The surface we are looking at belongs to a DUF488 domain-containing protein. It is made largely of loops, with an acidic stretch, a small patch of cysteine and proline, and a hydrophobic tail. A helical minibinder of 93 residues was modelled over it.

Here is the target: MLTLFTNRFQAFQCPQGVPVRITLGAPRFKLPYSLTHSVRELAPRRDYLSQPEPEFTTAYRADLDQLGPERIAARLRQITQAEGDHRLVLLCFEDLAKPGLWCHRRVFAAWWKDVTGDEVRELSPMDQQGTLI

And here is the starting binder: SNKYFKKLNLEQKDRVIRLAYRLAEGIQQNKTPEQFIAILNEMAPYQSAEELKALHGKILKFAKEKAKTKKQIKNAILLLKLIAKWIKKKEAQ

A model of the two together, with the target as the first chain:
């Protein structure tokens, strides 16, 4: 079983699932959680990183199409099996609550729904209010 | 405080927090005994005995502070017994 969410590095909280980096570089600021998993295949390539959103989206989706949903799922299931948790939270930098901002994680979520039918929900600040003793 | 949890490294603490949250949320949502067993069967194999001892302490604290109904208290007691069985299993390995 594989359940996917998206969030940004600064908003992620451990109860949400297993954090998985999908950026080229790791965050340089300190995190209050362990971030040991990355899936470089889901990071955008440098050669289109600075392109406008339409060109970026086209190139990034082409990269995803070449990998295919089965190979991506198999890679992600390796993480769920290593952690014993089917809930993965794919992390990038951008604060999507701000108007006009976009991020490849949103492109991935749309693509994943298109090709698998499965939702990838962006976790909101309100979803992050859980507290444990 | 929880002496087992304090000794864990960050990665171990994160694993304990994820499982503790699922179980505590399950108590609040009145999950069945079978549902709790399924959660533990999924996640407990990936926890060390020390992590499960830390988990036990967190569930005990949650039960004392947050379990309000007879059903919640009964489920918390069940969970503590199930976690203790897992600790025993890990220590036998």
């Amino acid at each position: 079983m594989l359940t996917l969410f998206t969030n940004r590095f600064q908003a992620f909280q451990c109860p949400q699932g297993v954090p998985v980096r999908i950026t080229l570089g790791a965050p340089r600021f300190k995190l209050p959680y362990s971030l040991t998993h990355s899936v470089r295949e889901l990071a955008p390539r440098r050669d289109y990183l600075s392109q406008p959103e339409p060109e970026f989206t086209t190139a990034y989706r082409a990269d995803l199409d070449q990998l295919g949903p089965e190979r991506i799922a198999a890679r992600l299931r390796q993480i769920t099996q290593a952690e014993g948790d089917h809930r993965l939270v794919l992390l990038c930098f951008e604060d999507l609550a701000k108007p006009g901002l976009w991020c490849h994680r949103r492109v991935f979520a749309a693509w994943w729904k298109d090709v698998t039918g499965d939702e990838v929900r962006e976790l909101s600040p309100m979803d992050q209010q859980g507290t444990l003793i | 405080s929880n002496k087992y949890f304090k000794k864990l490294n960050l990665e171990q603490k994160d694993r304990v927090i994820r499982l503790a949250y699922r179980l505590a949320e399950g108590i609040q949502q009145n999950k069945t005994p079978e549902q709790f067993i399924a959660i533990l069967n999924e996640m407990a194999p990936y926890q060390s005995a020390e992590e499960l001892k830390a988990l036990h302490g967190k569930i005990l604290k949650f039960a004392k502070e947050k379990a309000k109904t007879k059903k919640q208290i009964k489920n918390a007691i069940l969970l503590l017994k199930l976690i203790a069985k897992w600790i025993k299993k890990k220590e036998a390995q």

Every structure and effect I describe was computed, not measured. In each round, a script mutated the best binder so far, which I'll call the baseline. Mutations are always in the binder, and the residues they touch are always the target's.

Round one brought L10T, R18F and Y21W, all in helix 2. L10 had rested on target P32, Y33 and S34, R18 had formed salt bridges with E83 and D85, and Y21 had lain against P15, G130 and L132. The variant was predicted to bind far less avidly than the baseline. No reliable pose emerged; losing the salt bridges was one plausible cause.

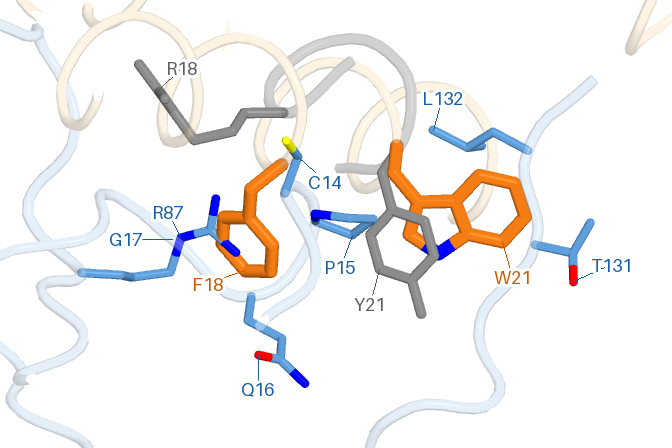
Y21W and R18F are overlaid on the baseline pose near target P15, G17 and L132, with old side chains gray, new ones orange and target residues blue. Each close-up shows one of several predicted models, with close polar atoms joined by dashes; the text follows the consensus of the predictions, so the two can differ.

Round two combined I17L, R22W and Y46M. I17 had touched target C14 and P15, R22 had met R87, and Y46, in helix 3, had covered Q81 through G84, hydrogen-bonding to the Q81 backbone. The binder ranked below the baseline in predicted binding. L17 traded P15 for I133, W22 lay along D85 through R87, and M46 kept only A82 and E83. Any of the three could have been responsible.

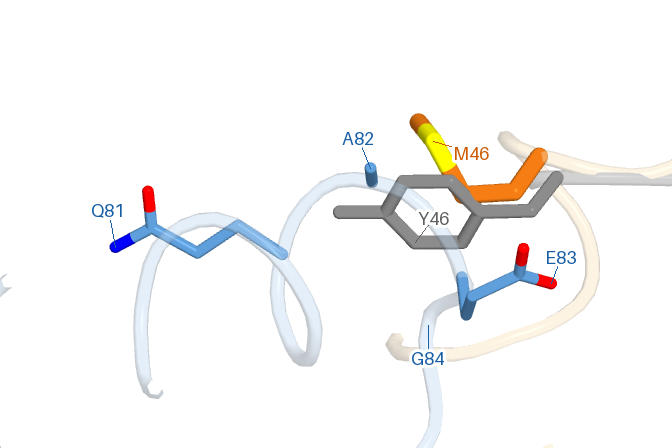
Y46M is shown beside target Q81 through G84.

Next came L10M and R22D, replacing the leucine on target P32 through S34 and the arginine beside R87. The modelled interface bound far worse, with no trustworthy placement. Aspartate would relieve repulsion from R87, but may have been repelled by nearby D85.

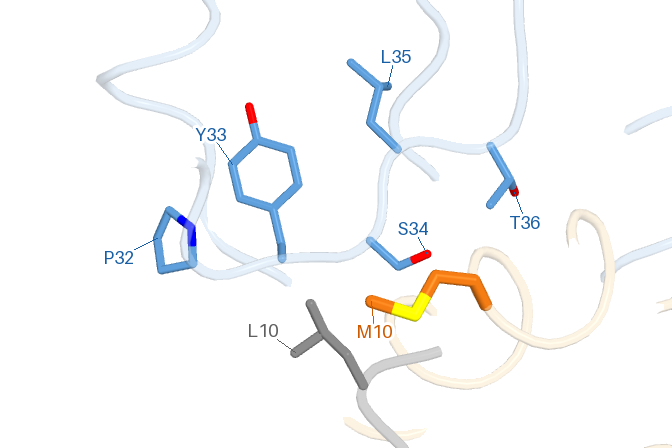
L10M is overlaid on the baseline pose near target P32 through T36.

Round four paired I17L, at the contact with target C14 and P15, with A24I, where alanine had grazed L132. Together they greatly weakened predicted binding. The pose was uncertain, so contacts offered no explanation.

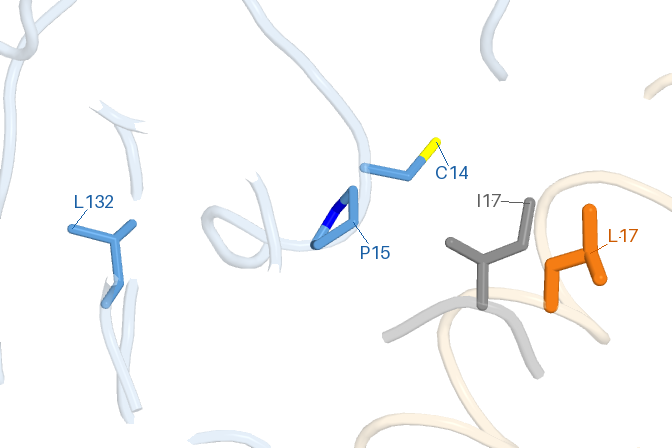
I17L appears with target C14, P15 and L132.

Round five tried R18N, Y21M and K61I. R18 had bridged the target's acids, Y21 had touched P15 and L132, and K61, in helix 4, had no steady partner. This variant was expected to bind much less avidly. It found no dependable pose, perhaps because charge pairing and aromatic packing went together.

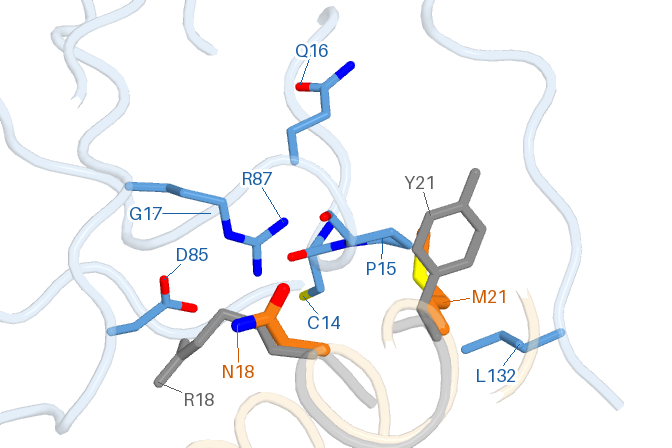
R18N and Y21M are overlaid on the baseline pose near target P15, D85 and L132.

In round six, R18D and K61V changed the same bridging arginine and free lysine. The prediction ranked this binder far below the baseline and left its placement unresolved. An aspartate facing target E83 and D85 would probably turn attraction into repulsion.

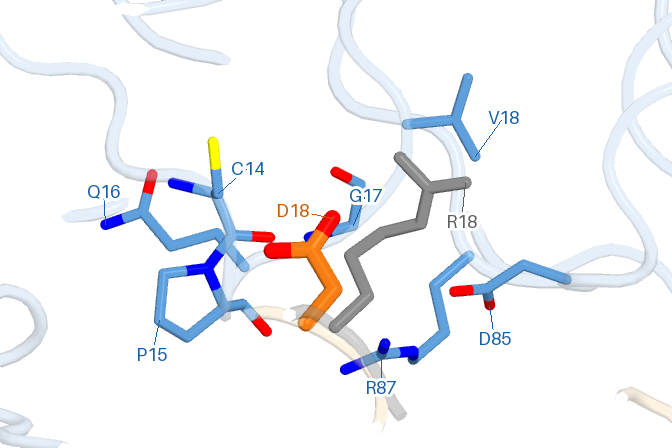
R18D is overlaid on the baseline pose near target V18 and D85.

Round seven joined R18F, at those salt bridges, to F62L, where a helix 4 phenylalanine had touched target I133. The computed interface bound far worse, without a clear pose. Phenylalanine at position 18 offered bulk, but presumably could not stand in for a positive charge.

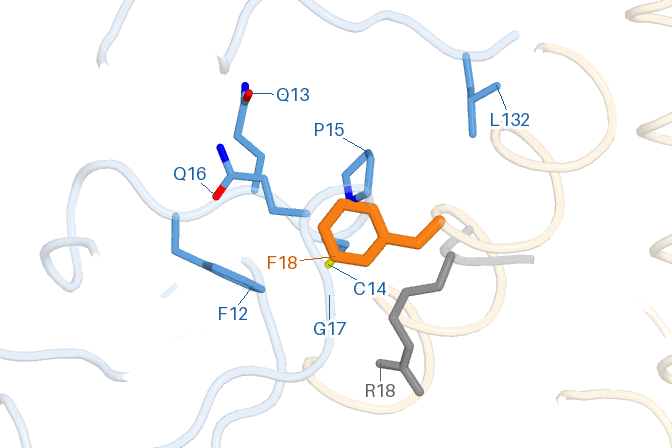
R18F is overlaid on the baseline pose near target C14 through G17.

Round eight brought L10Q, on target P32 through S34, and S48N, in a binder loop with no steady contact. The pair sharply weakened predicted binding. Q10 kept Y33 and S34, but the binder shifted: its R15 gained a salt bridge to E83, while its R18 lost the one to D85. That rearrangement may have been the cost.

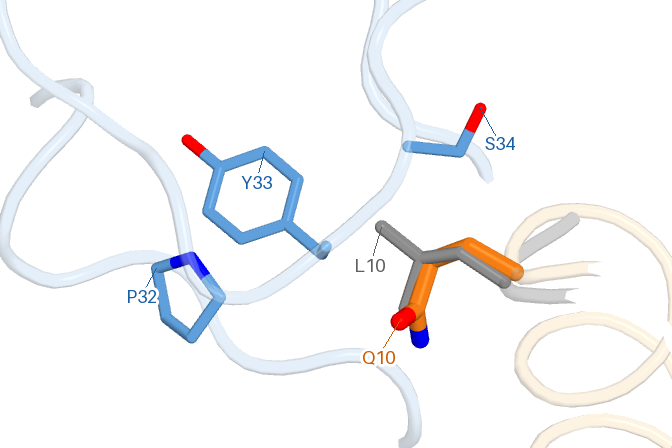
L10Q is shown against target P32, Y33 and S34.

Round nine combined E11N, R18E and A24F. E11 had touched target S34 near the like-charged E83, R18 had paired with E83 and D85, and A24 had brushed L132. The variant was predicted to bind far less avidly. No firm pose emerged, and charge reversal at position 18 was again a reasonable suspect.

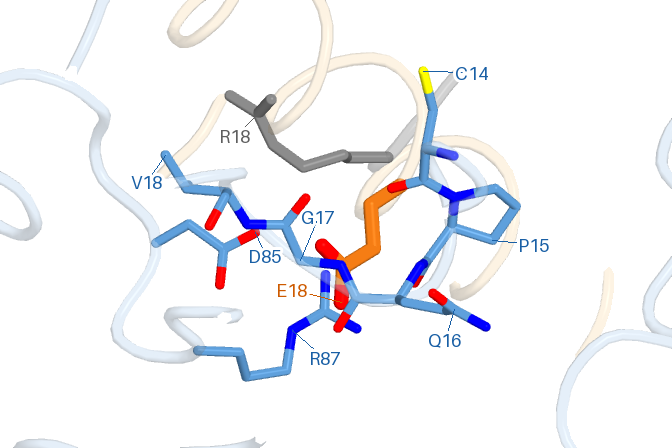
R18E is overlaid on the baseline pose near target V18 and D85.

Round ten tried L10T and E11Q, at neighbours that had both touched target S34. In predicted binding, it ranked alongside the baseline, which stayed in place. T10 held Y33 and S34 but lost P32, and Q11 kept S34 without a negative charge near E83. Either both changes mattered little, or they offset each other.

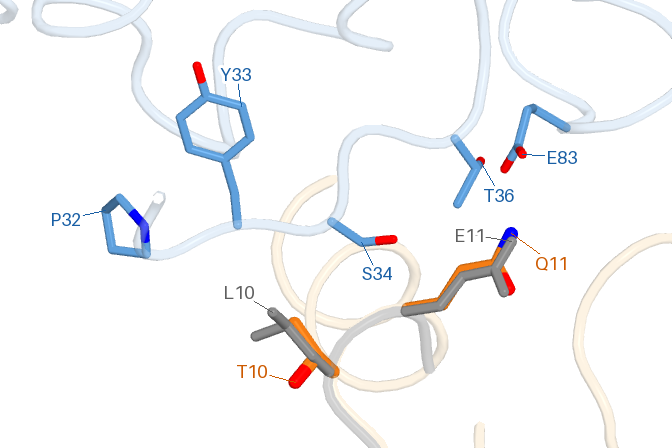
L10T and E11Q appear with target Y33, S34 and E83.

Round eleven spanned three helices with E11Y, M43G and K58F. E11 had sat by target S34 and E83, M43 had leaned on D85, and K58 had just reached I133. The modelled interface bound far better, and this became the baseline. Y11 hydrogen-bonded to E83, F58 settled against I133, and G43 only skimmed G84, while binder R18 and E42 gained packing on D85. Removing the methionine may have let that target loop nestle closer, though no mutation was tested alone.

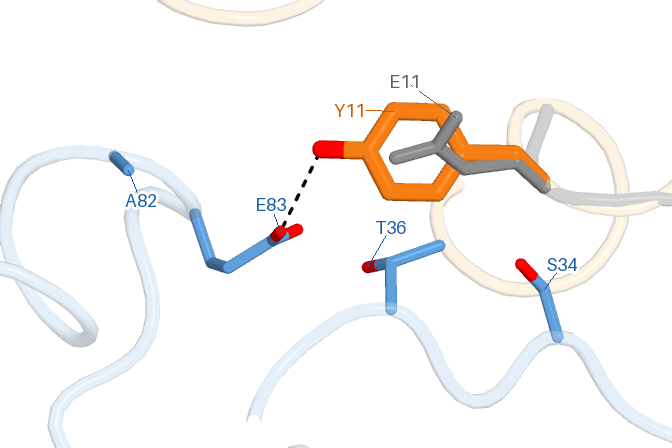
E11Y is shown near target S34 and E83.

Round twelve introduced R18F and R22P. In the new baseline, both arginines formed salt bridges with target D85. The mutations greatly weakened predicted binding, leaving no credible pose. Both charges were gone, and proline may also have distorted helix 2.

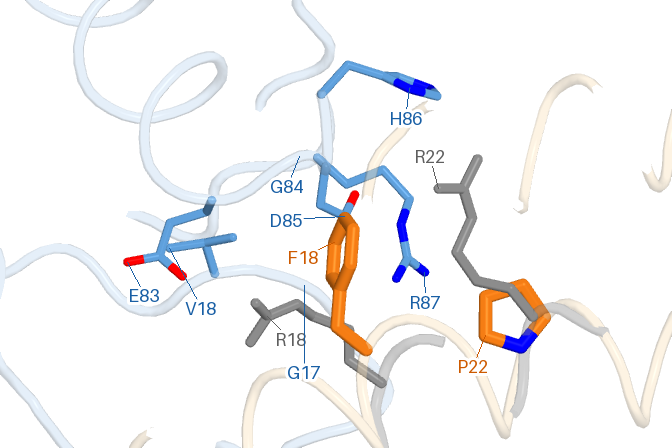
R18F and R22P are overlaid on the baseline pose near target E83, D85 and R87.

Round thirteen tried R18H, E25V and E42Q. R18 had held the target's two acids, E25 had touched Q129, and E42 had hydrogen-bonded to H86. The variant was expected to bind far less avidly and could not be placed reliably. Histidine, shorter and mostly uncharged, was probably a poor substitute for arginine.

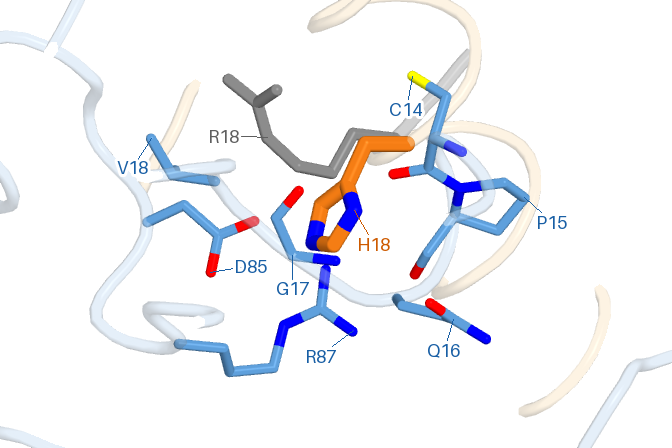
R18H is overlaid on the baseline pose near target V18 and D85.

Round fourteen brought A24P, E25D and F62Y. A24 and F62 had both rested on target L132, and E25 on Q129. The prediction placed this binder below the baseline. P24 and Y62 still met L132, but the shorter D25 lost its partner. That loss, or proline straining the helix, could explain the decline.

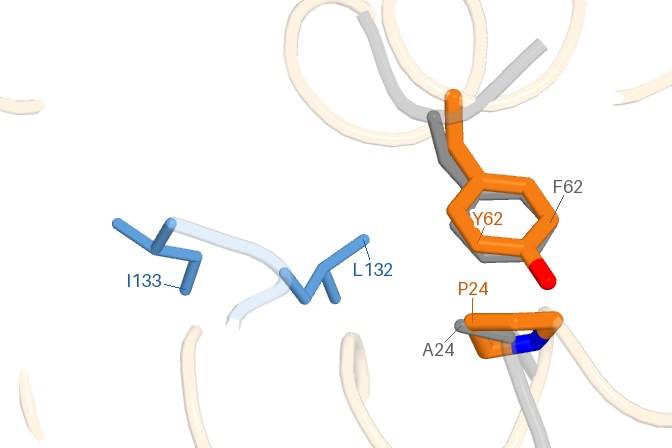
A24P and F62Y appear with target L132 and I133.

Round fifteen made Y11A and Y46V. Y11 had hydrogen-bonded to target E83, and Y46 to the backbone of Q81. The computed interface bound better, and both mutations were carried forward. A11 merely brushed S34, V46 touched E83 and G84, and binder R18 gained contact with C14 and moved clear of R87. Smaller side chains may have let the arginine settle more favorably; evidently neither hydrogen bond was essential.

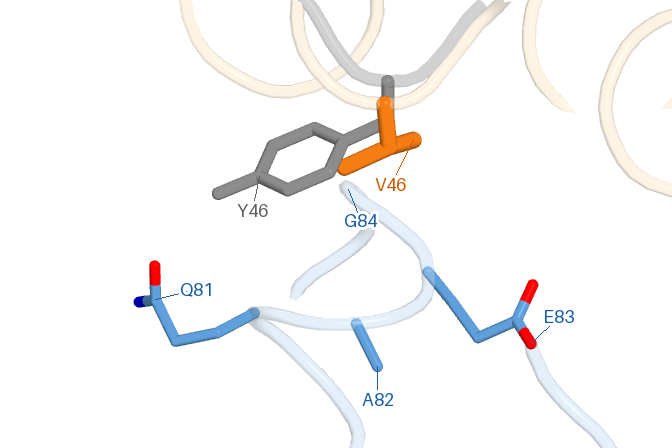
Y46V is shown beside target Q81 through G84.

Round sixteen tried A11K and Q28K, where the old residues had grazed target S34 and L132, respectively. They left predicted binding essentially unchanged and were not kept. K11 gained a hydrogen bond to T36 and a salt bridge to E83, but K28 had no steady contact and binder E25 lost its hydrogen bond to Q129. Gains and losses may have cancelled.

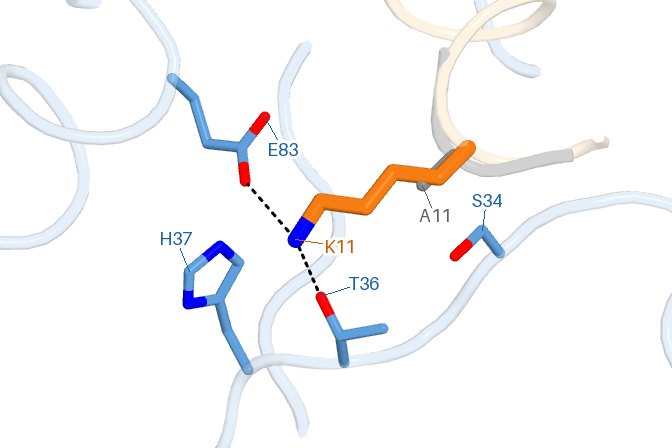
A11K appears with target T36 and E83.

Round seventeen paired K6E, at a helix 1 position with no steady contact, with F58K, removing the ring on target I133. The variant was predicted to bind about as well, so the baseline stood. Neither new residue held the target, which suggests that F58 was not the main source of the gain in round eleven.

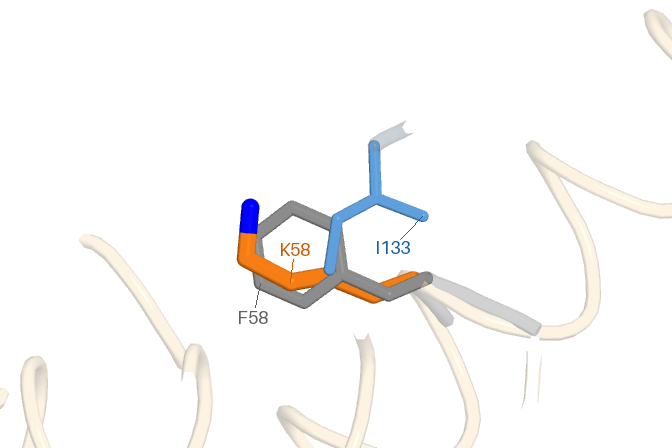
F58K is shown near target I133.

Round eighteen combined I17R, R18M and Q28R. I17 had lain on target C14 and P15, R18 had bridged E83 and D85, and Q28 had skimmed L132. The binder ranked far below the baseline in predicted binding, with no settled pose. The likely trouble was adding charge at a nonpolar patch while removing it beside the acids.

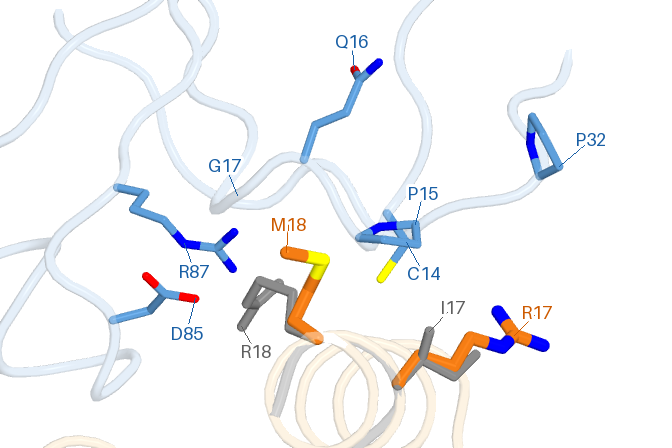
R18M and I17R are overlaid on the baseline pose near target C14, P15 and D85.

So the best design overall came from round fifteen. It differed from the start by E11A, M43G, Y46V and K58F, and was predicted to bind far better, through a confidently modelled interface.

Here is its sequence: SNKYFKKLNLAQKDRVIRLAYRLAEGIQQNKTPEQFIAILNEGAPVQSAEELKALHGFILKFAKEKAKTKKQIKNAILLLKLIAKWIKKKEAQ

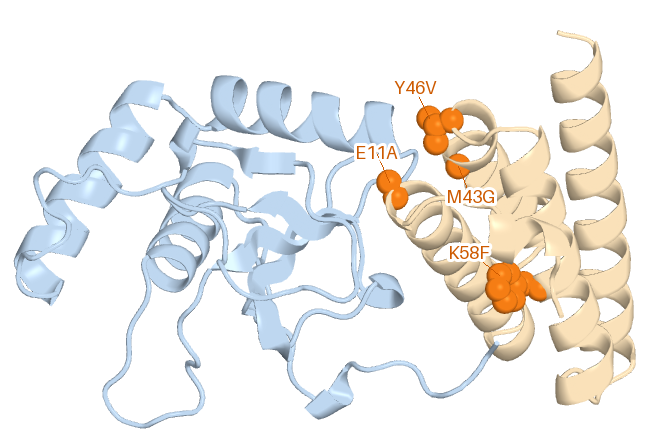
The whole final complex is shown with the target pale blue, the binder pale orange and side chains that differ from the start as orange spheres.

What, then, does this target want? The predictions favored a helix presenting arginine at position 18 to target E83 and D85, supported by binder R15 and R22. Every variant that replaced R18 fared far worse, although each carried other mutations too. Around those charges, the favored design used nonpolar and aromatic side chains: I17 on target C14 and P15, and Y21, A24 and F62 on the tail around L132. Binder D14, E25 and E42 added hydrogen bonds to target S34, Q129 and H86, respectively.

Beside the acidic loop, the predictions favored small residues at binder positions 43 and 46, though neither change was isolated. Positions 11 and 58 were forgiving, and position 10 accepted leucine or threonine. What they counseled against, always from combined mutations, was losing R18, putting acids at 18 or 22, adding bulk at 24, and placing proline in the main binding helix.